Scientist: The target is a FeoC domain-containing HTH-type transcriptional regulator from Legionellaceae.

Target sequence: MLLQIRDYIGRQGVVSTQQLAREFHLDLPALQPMLDLWVGKGIIRKCQEKANCQSTCFKCRIQSLEYYQYLS

Starting minibinder: QDIIELFEAIAKKFSPKSRKAFSSLFDIIEDEGFEFSPELYDILREIAEEGDPEKMKQKIIEFIAKLIRENPDDDELLEKFDKNIDIILN

Co-folded model of the target and the binder:
């Protein structure tokens, strides 16, 4: 599970937490610690919507999606 | 001691195959000398009390990920954890 999530993000490049939850059939509370693990190891980074990955209007944050980017 | 009782109570909830994988996770933790924060102890108690098998599995993942994050690890150790987690989930 841990390694599969890492490898999946590597293939996608950028994923949302909702995409990961759907792909791996996990609740957000179970998913978040695994993402924090890979962030802590420098494998992925957290993007607050587009402000961190690619800037767009901050008013578009109504979707409440969190994204993670693979750092190779 | 209380940790051992929690592990045994949780192990009884599994099929024989999954129980063996869960016991292997405990052996890895013991061999590495990992310490449990109060948060990790609380998660173990929640697992022991969880009646929904799918929710219980998700809490086990949460426990292991937080344990690894709070303790030193390497690639070999991560592979051992992941192998046993995959058995429990299937």
């Amino acid at each position: 599970m841990l390694l599969q999530i890492r490898d999946y993000i590597g293939r996608q490049g950028v994923v949302s937490t909702q995409q990961l939850a759907r792909e791996f059939h996990l609740d957000l509370p179970a998913l978040q610690p695994m993402l924090d693990l890979w962030v802590g190891k420098g494998i992925i980074r957290k993007c607050q919507e587009k402000a961190n990955c690619q800037s767009t209007c901050f008013k578009c944050r109504i979707q409440s999606l969190e994204y993670y980017q693979y750092l190779s | 001691q209380d940790i051992i009782e929690l592990f045994e109570a949780i192990a009884k909830k599994f099929s024989p195959k999954s129980r063996k994988a869960f016991s292997s996770l405990f052996d890895i933790i013991e061999d590495e000398g990992f310490e449990f924060s109060p948060e990790l102890y609380d998660i173990l108690r929640e697992i022991a009390e969880e009646g929904d098998p799918e929710k219980m599995k998700q809490k086990i993942i949460e426990f292991i990920a937080k344990l690894i994050r709070e303790n030193p690890d390497d690639d070999e150790l991560l592979e051992k954890f992941d192998k046993n987690i995959d058995i429990i989930l299937n």

All structures and binding effects here are computed, not measured.

Are E62M and D82I predicted to let the binder engage the target more strongly?

Colleague: No, less strongly, and no reliable pose emerges. In the parent sequence, Glu62 rests on target Pro33, while Asp82 hydrogen-bonds to the backbone of target Met1 and Leu2. Isoleucine's side chain cannot make those bonds, a plausible cause, though either mutation could contribute.

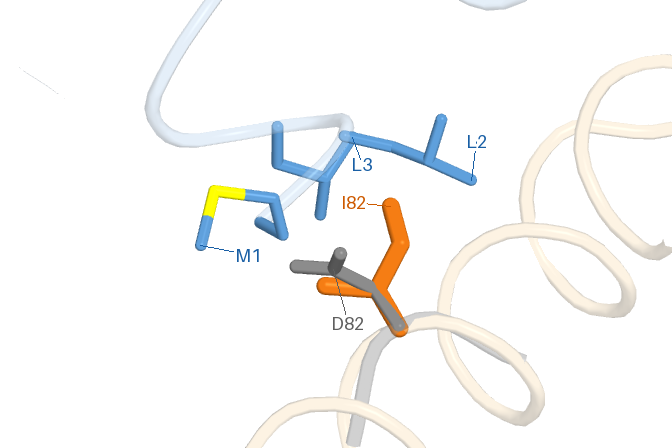
D82I overlaid on the parent pose near target Met1, Leu2 and Leu3, with the old side chain gray, the new orange and target residues blue. Throughout, dashed lines are the polar contacts of just the one model drawn; only those that persist from model to model count as bonds in the text.

Scientist: After D27R and R69A, how well is the binder expected to bind?

Colleague: Probably about as well as before, so the parent sequence stays. Binder position 27 makes no lasting contact either way. Arg69 lies against target Asp36, whereas alanine only grazes target Leu37, suggesting that the arginine adds little despite its complementary charge.

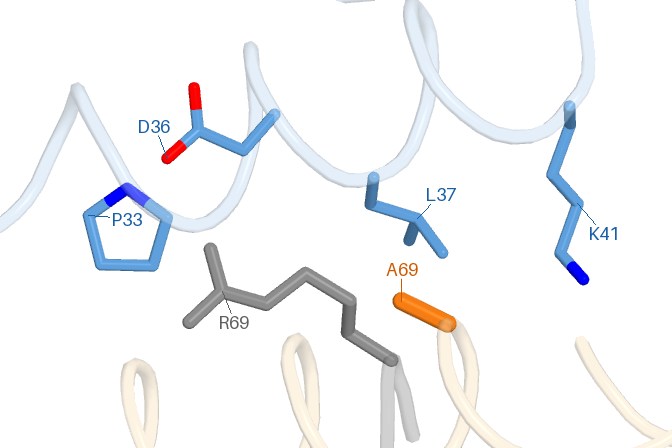
R69A near target Pro33, Asp36, Leu37 and Lys41.

Scientist: Should I expect D82S and D86Y to leave binding intact, or change it?

Colleague: Expect a change for the worse, with no dependable pose. Both binder aspartates, on helix 5, hydrogen-bond to backbone at the target's N-terminus. Short serine and bulky tyrosine may be poor substitutes for carboxylates facing those NH groups.

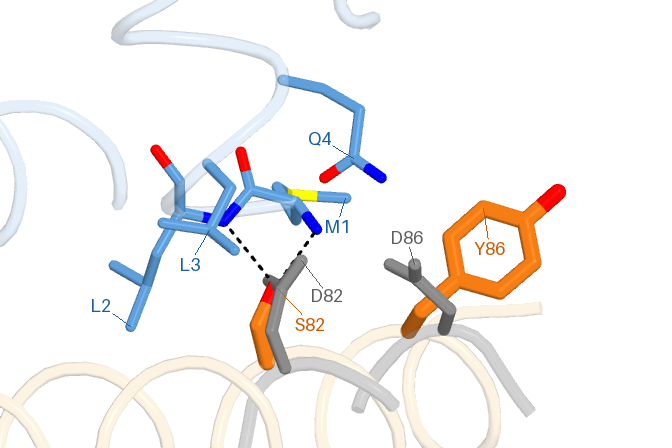
D82S and D86Y near target Met1, Leu2, Leu3 and Gln4.

Scientist: Will K66E and L78F strengthen predicted binding?

Colleague: No, they weaken it, and the binder cannot be placed with confidence. Its Lys66 has no steady contact in the parent sequence, while Leu78 sits against target Trp38. A rigid ring may fit poorly there, but the charge reversal could also matter.

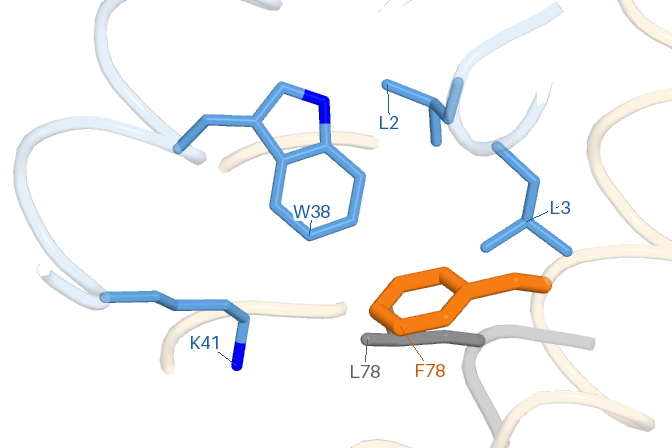
L78F near target Leu2, Leu3, Trp38 and Lys41.

Scientist: How does the variant with I61V fare?

Colleague: It probably binds about as well as before. At this helix 4 position, valine keeps isoleucine's contact with target Met34. Both are branched and hydrophobic, and the missing carbon seems dispensable. The parent sequence keeps Ile61.

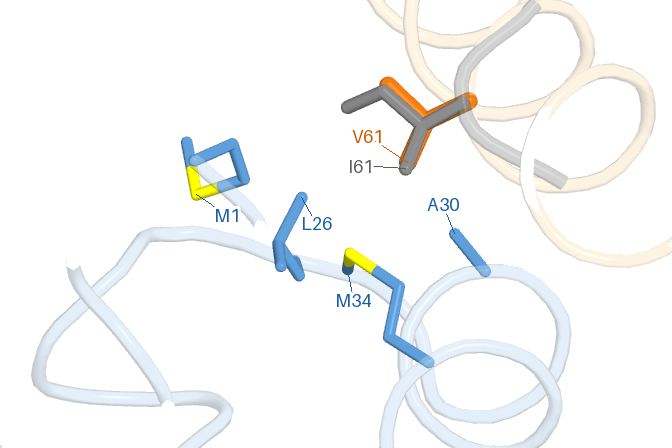
I61V near target Met1, Leu26, Ala30 and Met34.

Scientist: Would I61V together with E79Q preserve predicted binding, or alter it?

Colleague: Preserve it, and neither is adopted. Val61 again meets target Met34, and binder position 79 only brushes target Leu3 as glutamate or glutamine, so its charge appears unimportant.

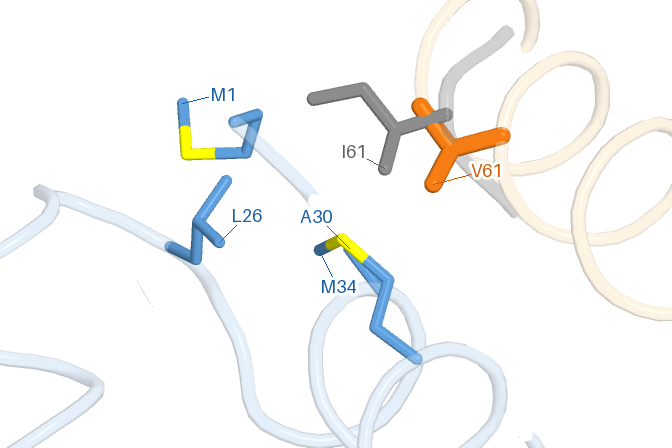
I61V beside target Met1, Leu26, Ala30 and Met34.

Scientist: Is R69L expected to let the binder engage more strongly?

Colleague: Yes, much more strongly, and this becomes the parent sequence. Where arginine meets only target Asp36, leucine nestles against Pro33, Asp36 and Leu37. That helical surface is largely nonpolar, which likely rewards a compact hydrophobe. Further along helix 4, binder Gln58 gains a hydrogen bond to target Asp27's backbone while leaving Ala30, and binder Glu62 shifts from target Pro33 to Pro29.

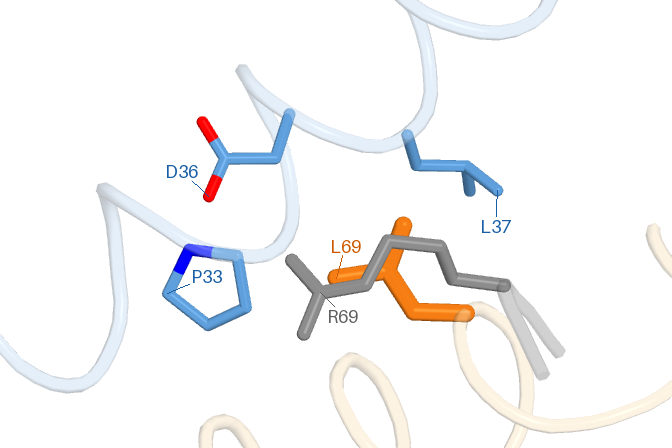
R69L near target Pro33, Asp36 and Leu37.

Scientist: After E62K and L78Y, how good is the predicted binding?

Colleague: Much poorer than before. Binder position 62 trades target Pro29 and Ala30 for Pro33, and position 78 trades target Lys41, which leucine now contacts, for Leu3 and Trp38. Binder Gln58 loses target Asp27, and Ile61 loses target Ala30. The reversed charge or the larger ring may displace helix 4.

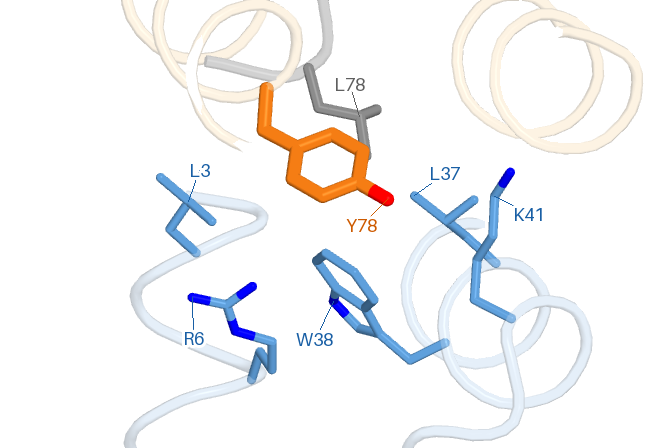
L78Y near target Leu3, Arg6, Leu37, Trp38 and Lys41.

Scientist: Should I expect L69Y to leave binding intact, or change it?

Colleague: Change it, for the worse, according to the prediction. Tyrosine keeps target Asp36 and Leu37 but misses Pro33, and binder Leu78 slips from target Lys41 to Trp38. Arginine and alanine also miss Pro33, so reaching it may be leucine's advantage.

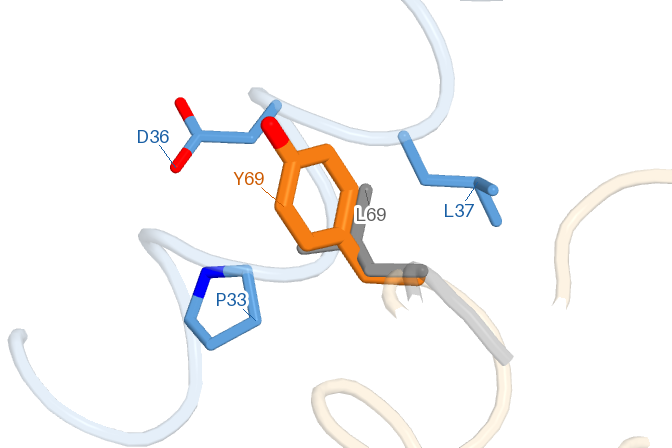
L69Y near target Pro33, Asp36 and Leu37.

Scientist: Will I68L and L78I give stronger modelled binding?

Colleague: Yes, stronger, and both join the parent sequence. Binder position 68 still meets target Leu37 and position 78 still meets target Lys41, while binder Asp82 gains a hydrogen bond to target Leu3's backbone. Moving the side-chain branch points may seat helix 5 more snugly, though neither mutation can be credited alone.

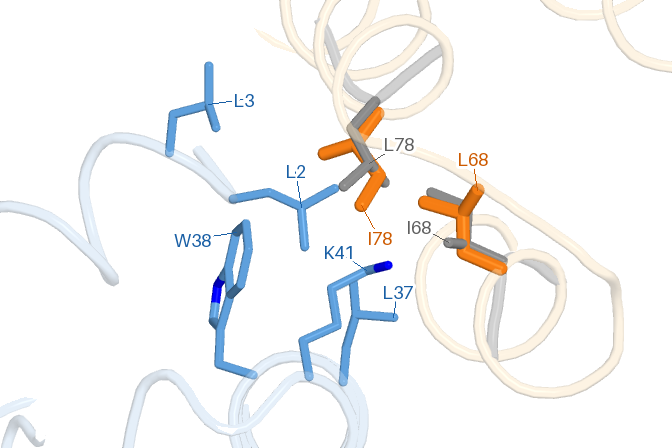
L78I and I68L near target Leu2, Leu3, Leu37, Trp38 and Lys41.

Scientist: How well should the binder hold on after Q58S and L89I?

Colleague: Probably about as well as before, and the parent sequence stands. Gln58 hydrogen-bonds to the backbone of target His25 and Asp27, whereas serine only skims that loop. Ile89 keeps leucine's contact with target Met1. The glutamine's bonds look expendable, unless isoleucine compensates.

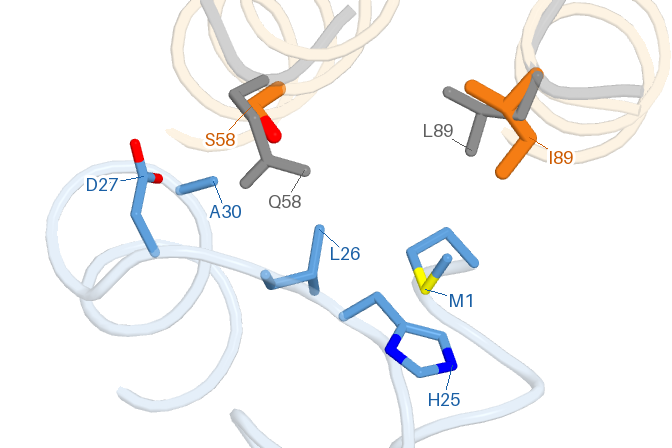
Q58S and L89I near target Met1, His25, Leu26, Asp27 and Ala30.

Scientist: Do Q1S and F36V leave predicted binding as it is, or change it?

Colleague: They change it for the better, and both are carried forward. These binder loop positions have no steady target contact before or after, so the contacts don't explain the gain.

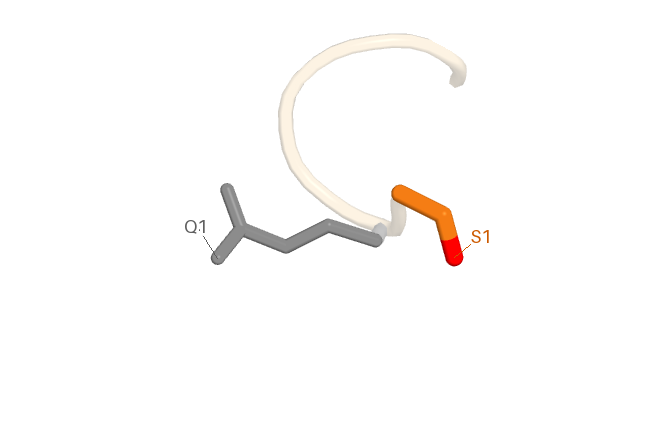
Q1S, with no target residue close enough to draw.

Scientist: Would A65W and D82V tighten the predicted grip?

Colleague: No, they loosen it greatly. Binder Ala65 fits against target Pro33 and Met34. Tryptophan also reaches Leu2 and Leu37, but binder Ile61 loses target Met34, perhaps through crowding. Val82 touches only target Leu2, forfeiting aspartate's backbone bonds to the first three residues. A new salt bridge between binder Asp75 and target Lys41 doesn't make up the loss.

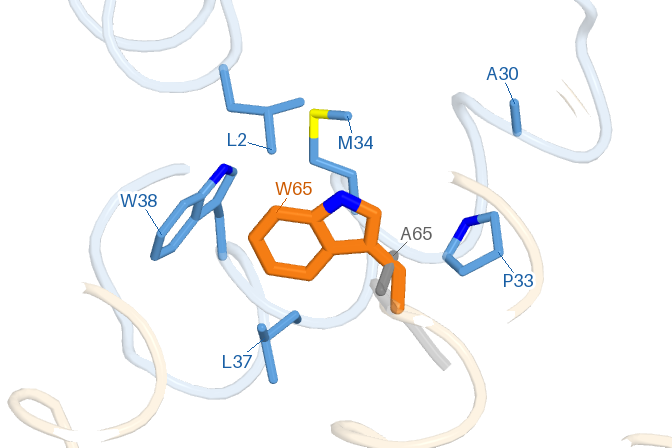
A65W near target Leu2, Ala30, Pro33, Met34, Leu37 and Trp38.

Scientist: And how well does it bind after K12G?

Colleague: Probably much as before. This helix 1 position has no steady target contact with either residue. Glycine tends to destabilize helices, but no cost shows here. Lys12 stays.

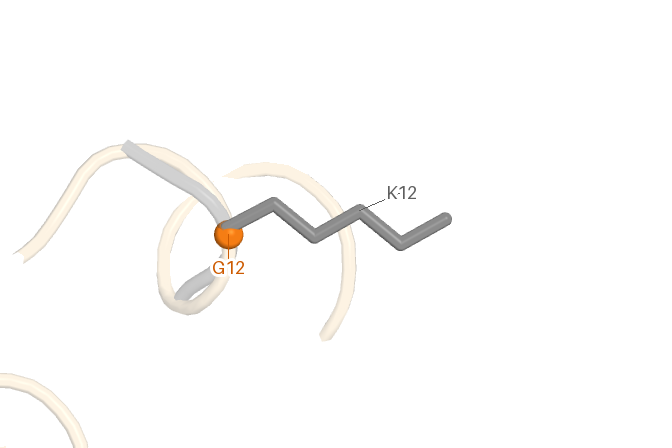
K12G, with no target residue near enough to show.

Scientist: Should I expect E54Y to preserve binding, or shift it?

Colleague: Expect it to be preserved. Binder Glu54 has no lasting contact, while tyrosine hydrogen-bonds to target His25's backbone. A bond at the interface's edge may gain little over one to water. The parent sequence is unchanged.

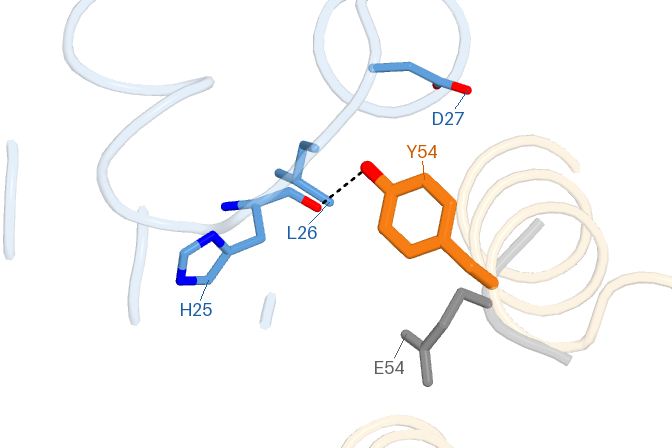
E54Y near target His25, Leu26 and Asp27.

Scientist: Are E62G and L89M predicted to make the binder engage more strongly?

Colleague: No, less strongly. Met89 still meets target Met1, but Gly62 gives up target Pro29 and only grazes Ala30 and Pro33. Binder Gln58, Ile61 and Leu69 lose packing with target Asp27, Ala30 and Pro33, respectively. Glycine may loosen helix 4, though the methionine could share the blame.

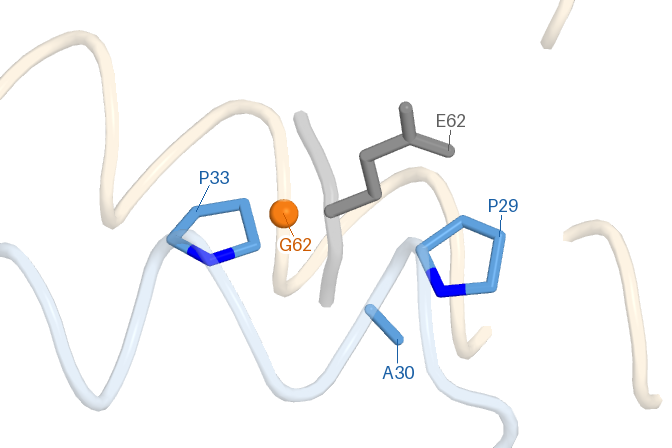
E62G near target Pro29, Ala30 and Pro33.

Scientist: After I61D, how well is this variant expected to bind?

Colleague: Far less well than before. Isoleucine covers target Ala30 and Met34, while aspartate keeps only Met34. Binder Asp82 also loses its packing with target Met1 and Leu2 and its bond to Leu3. Since valine is tolerated, the likely problem is putting a charge against a nonpolar patch.

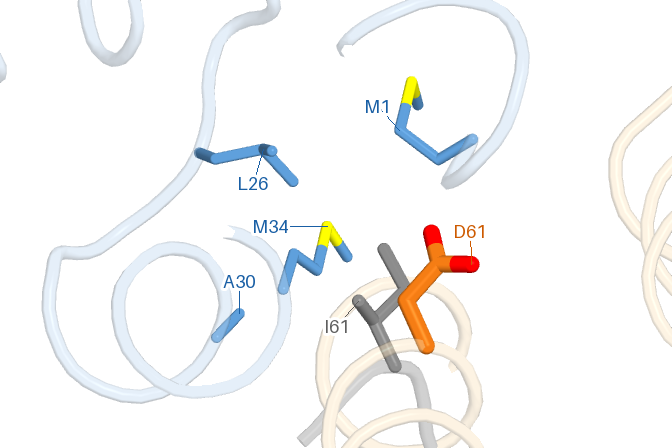
I61D near target Met1, Leu26, Ala30 and Met34.

Scientist: Will D73E and I78Q leave modelled binding intact, or change it?

Colleague: Change it, for the worse. Binder loop residue Asp73 forms a salt bridge with target Lys41, which the longer glutamate fails to keep. Polar Gln78 makes only glancing contacts where isoleucine lies against target Trp38 and Lys41, and binder Asp82 loses its bond to target Leu3. Either mutation could be responsible.

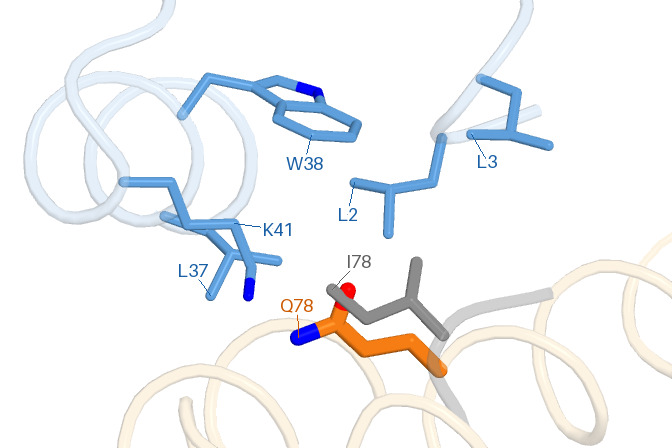
I78Q near target Leu2, Leu3, Leu37, Trp38 and Lys41.

Scientist: Should E62K and L69E let the binder engage more strongly?

Colleague: No, far less strongly in the prediction. Lys62 moves from target Pro29 to Pro33. Glu69 abandons leucine's close fit and merely brushes target Asp36, Leu37, Gly40 and Lys41, possibly repelled by Asp36. Binder Gln58 loses its bonds to the target's loop, and new contacts, including binder Asp75 with target Arg6, suggest a shifted pose.

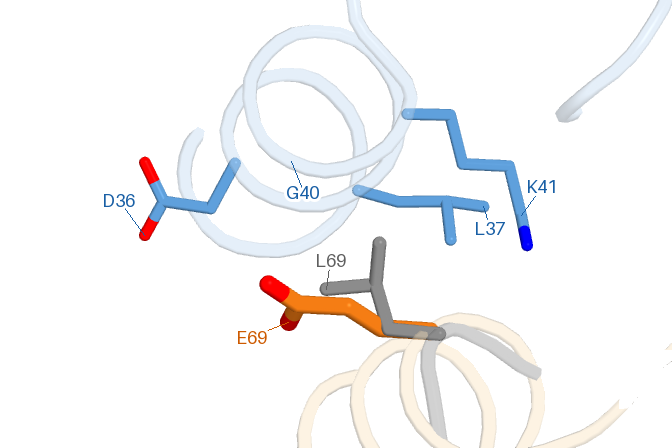
L69E, with the old binder overlaid on the new pose, near target Asp36, Leu37, Gly40 and Lys41.

Scientist: Which design comes out best overall?

Colleague: The one carrying Q1S, F36V, I68L, R69L and L78I. It has a confident modelled interface and is predicted to bind far better than the starting design.

Its sequence: SDIIELFEAIAKKFSPKSRKAFSSLFDIIEDEGFEVSPELYDILREIAEEGDPEKMKQKIIEFIAKLLLENPDDDELIEKFDKNIDIILN

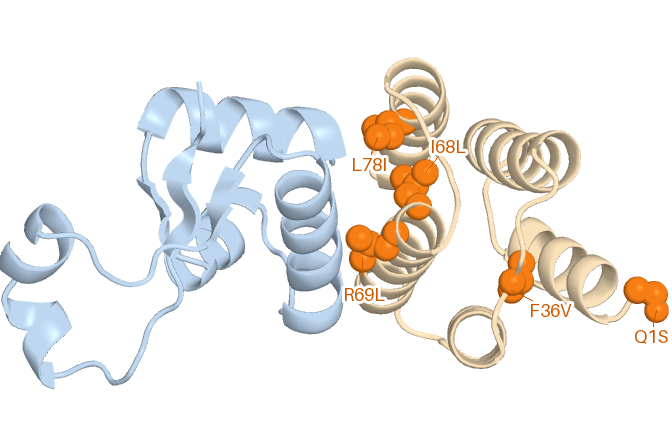
The final complex, with the target pale blue, the binder pale orange and side chains that differ from the start as orange spheres.

Scientist: So what does this target want from a binder?

Colleague: The predictions favor a compact nonpolar face on helix 4, with isoleucine or valine at 61, alanine at 65 and leucines at 68 and 69, covering the target helix from Ala30 to Leu37. Leu69 gives the clearest single gain, and Ile78 on helix 5 extends that face to target Trp38 and Lys41.

They also favor keeping binder Asp82 and Asp86 against the target's N-terminal backbone, Asp73 beside target Lys41 and Glu62 beside target Pro29, although these are only ever changed in pairs of mutations. Binder positions 54, 58 and 79 appear more forgiving.

They disfavor aspartate at 61 and tyrosine at 69. Paired mutations also caution against aromatic rings at 65 or 78, glutamine at 78 and glutamate at 69.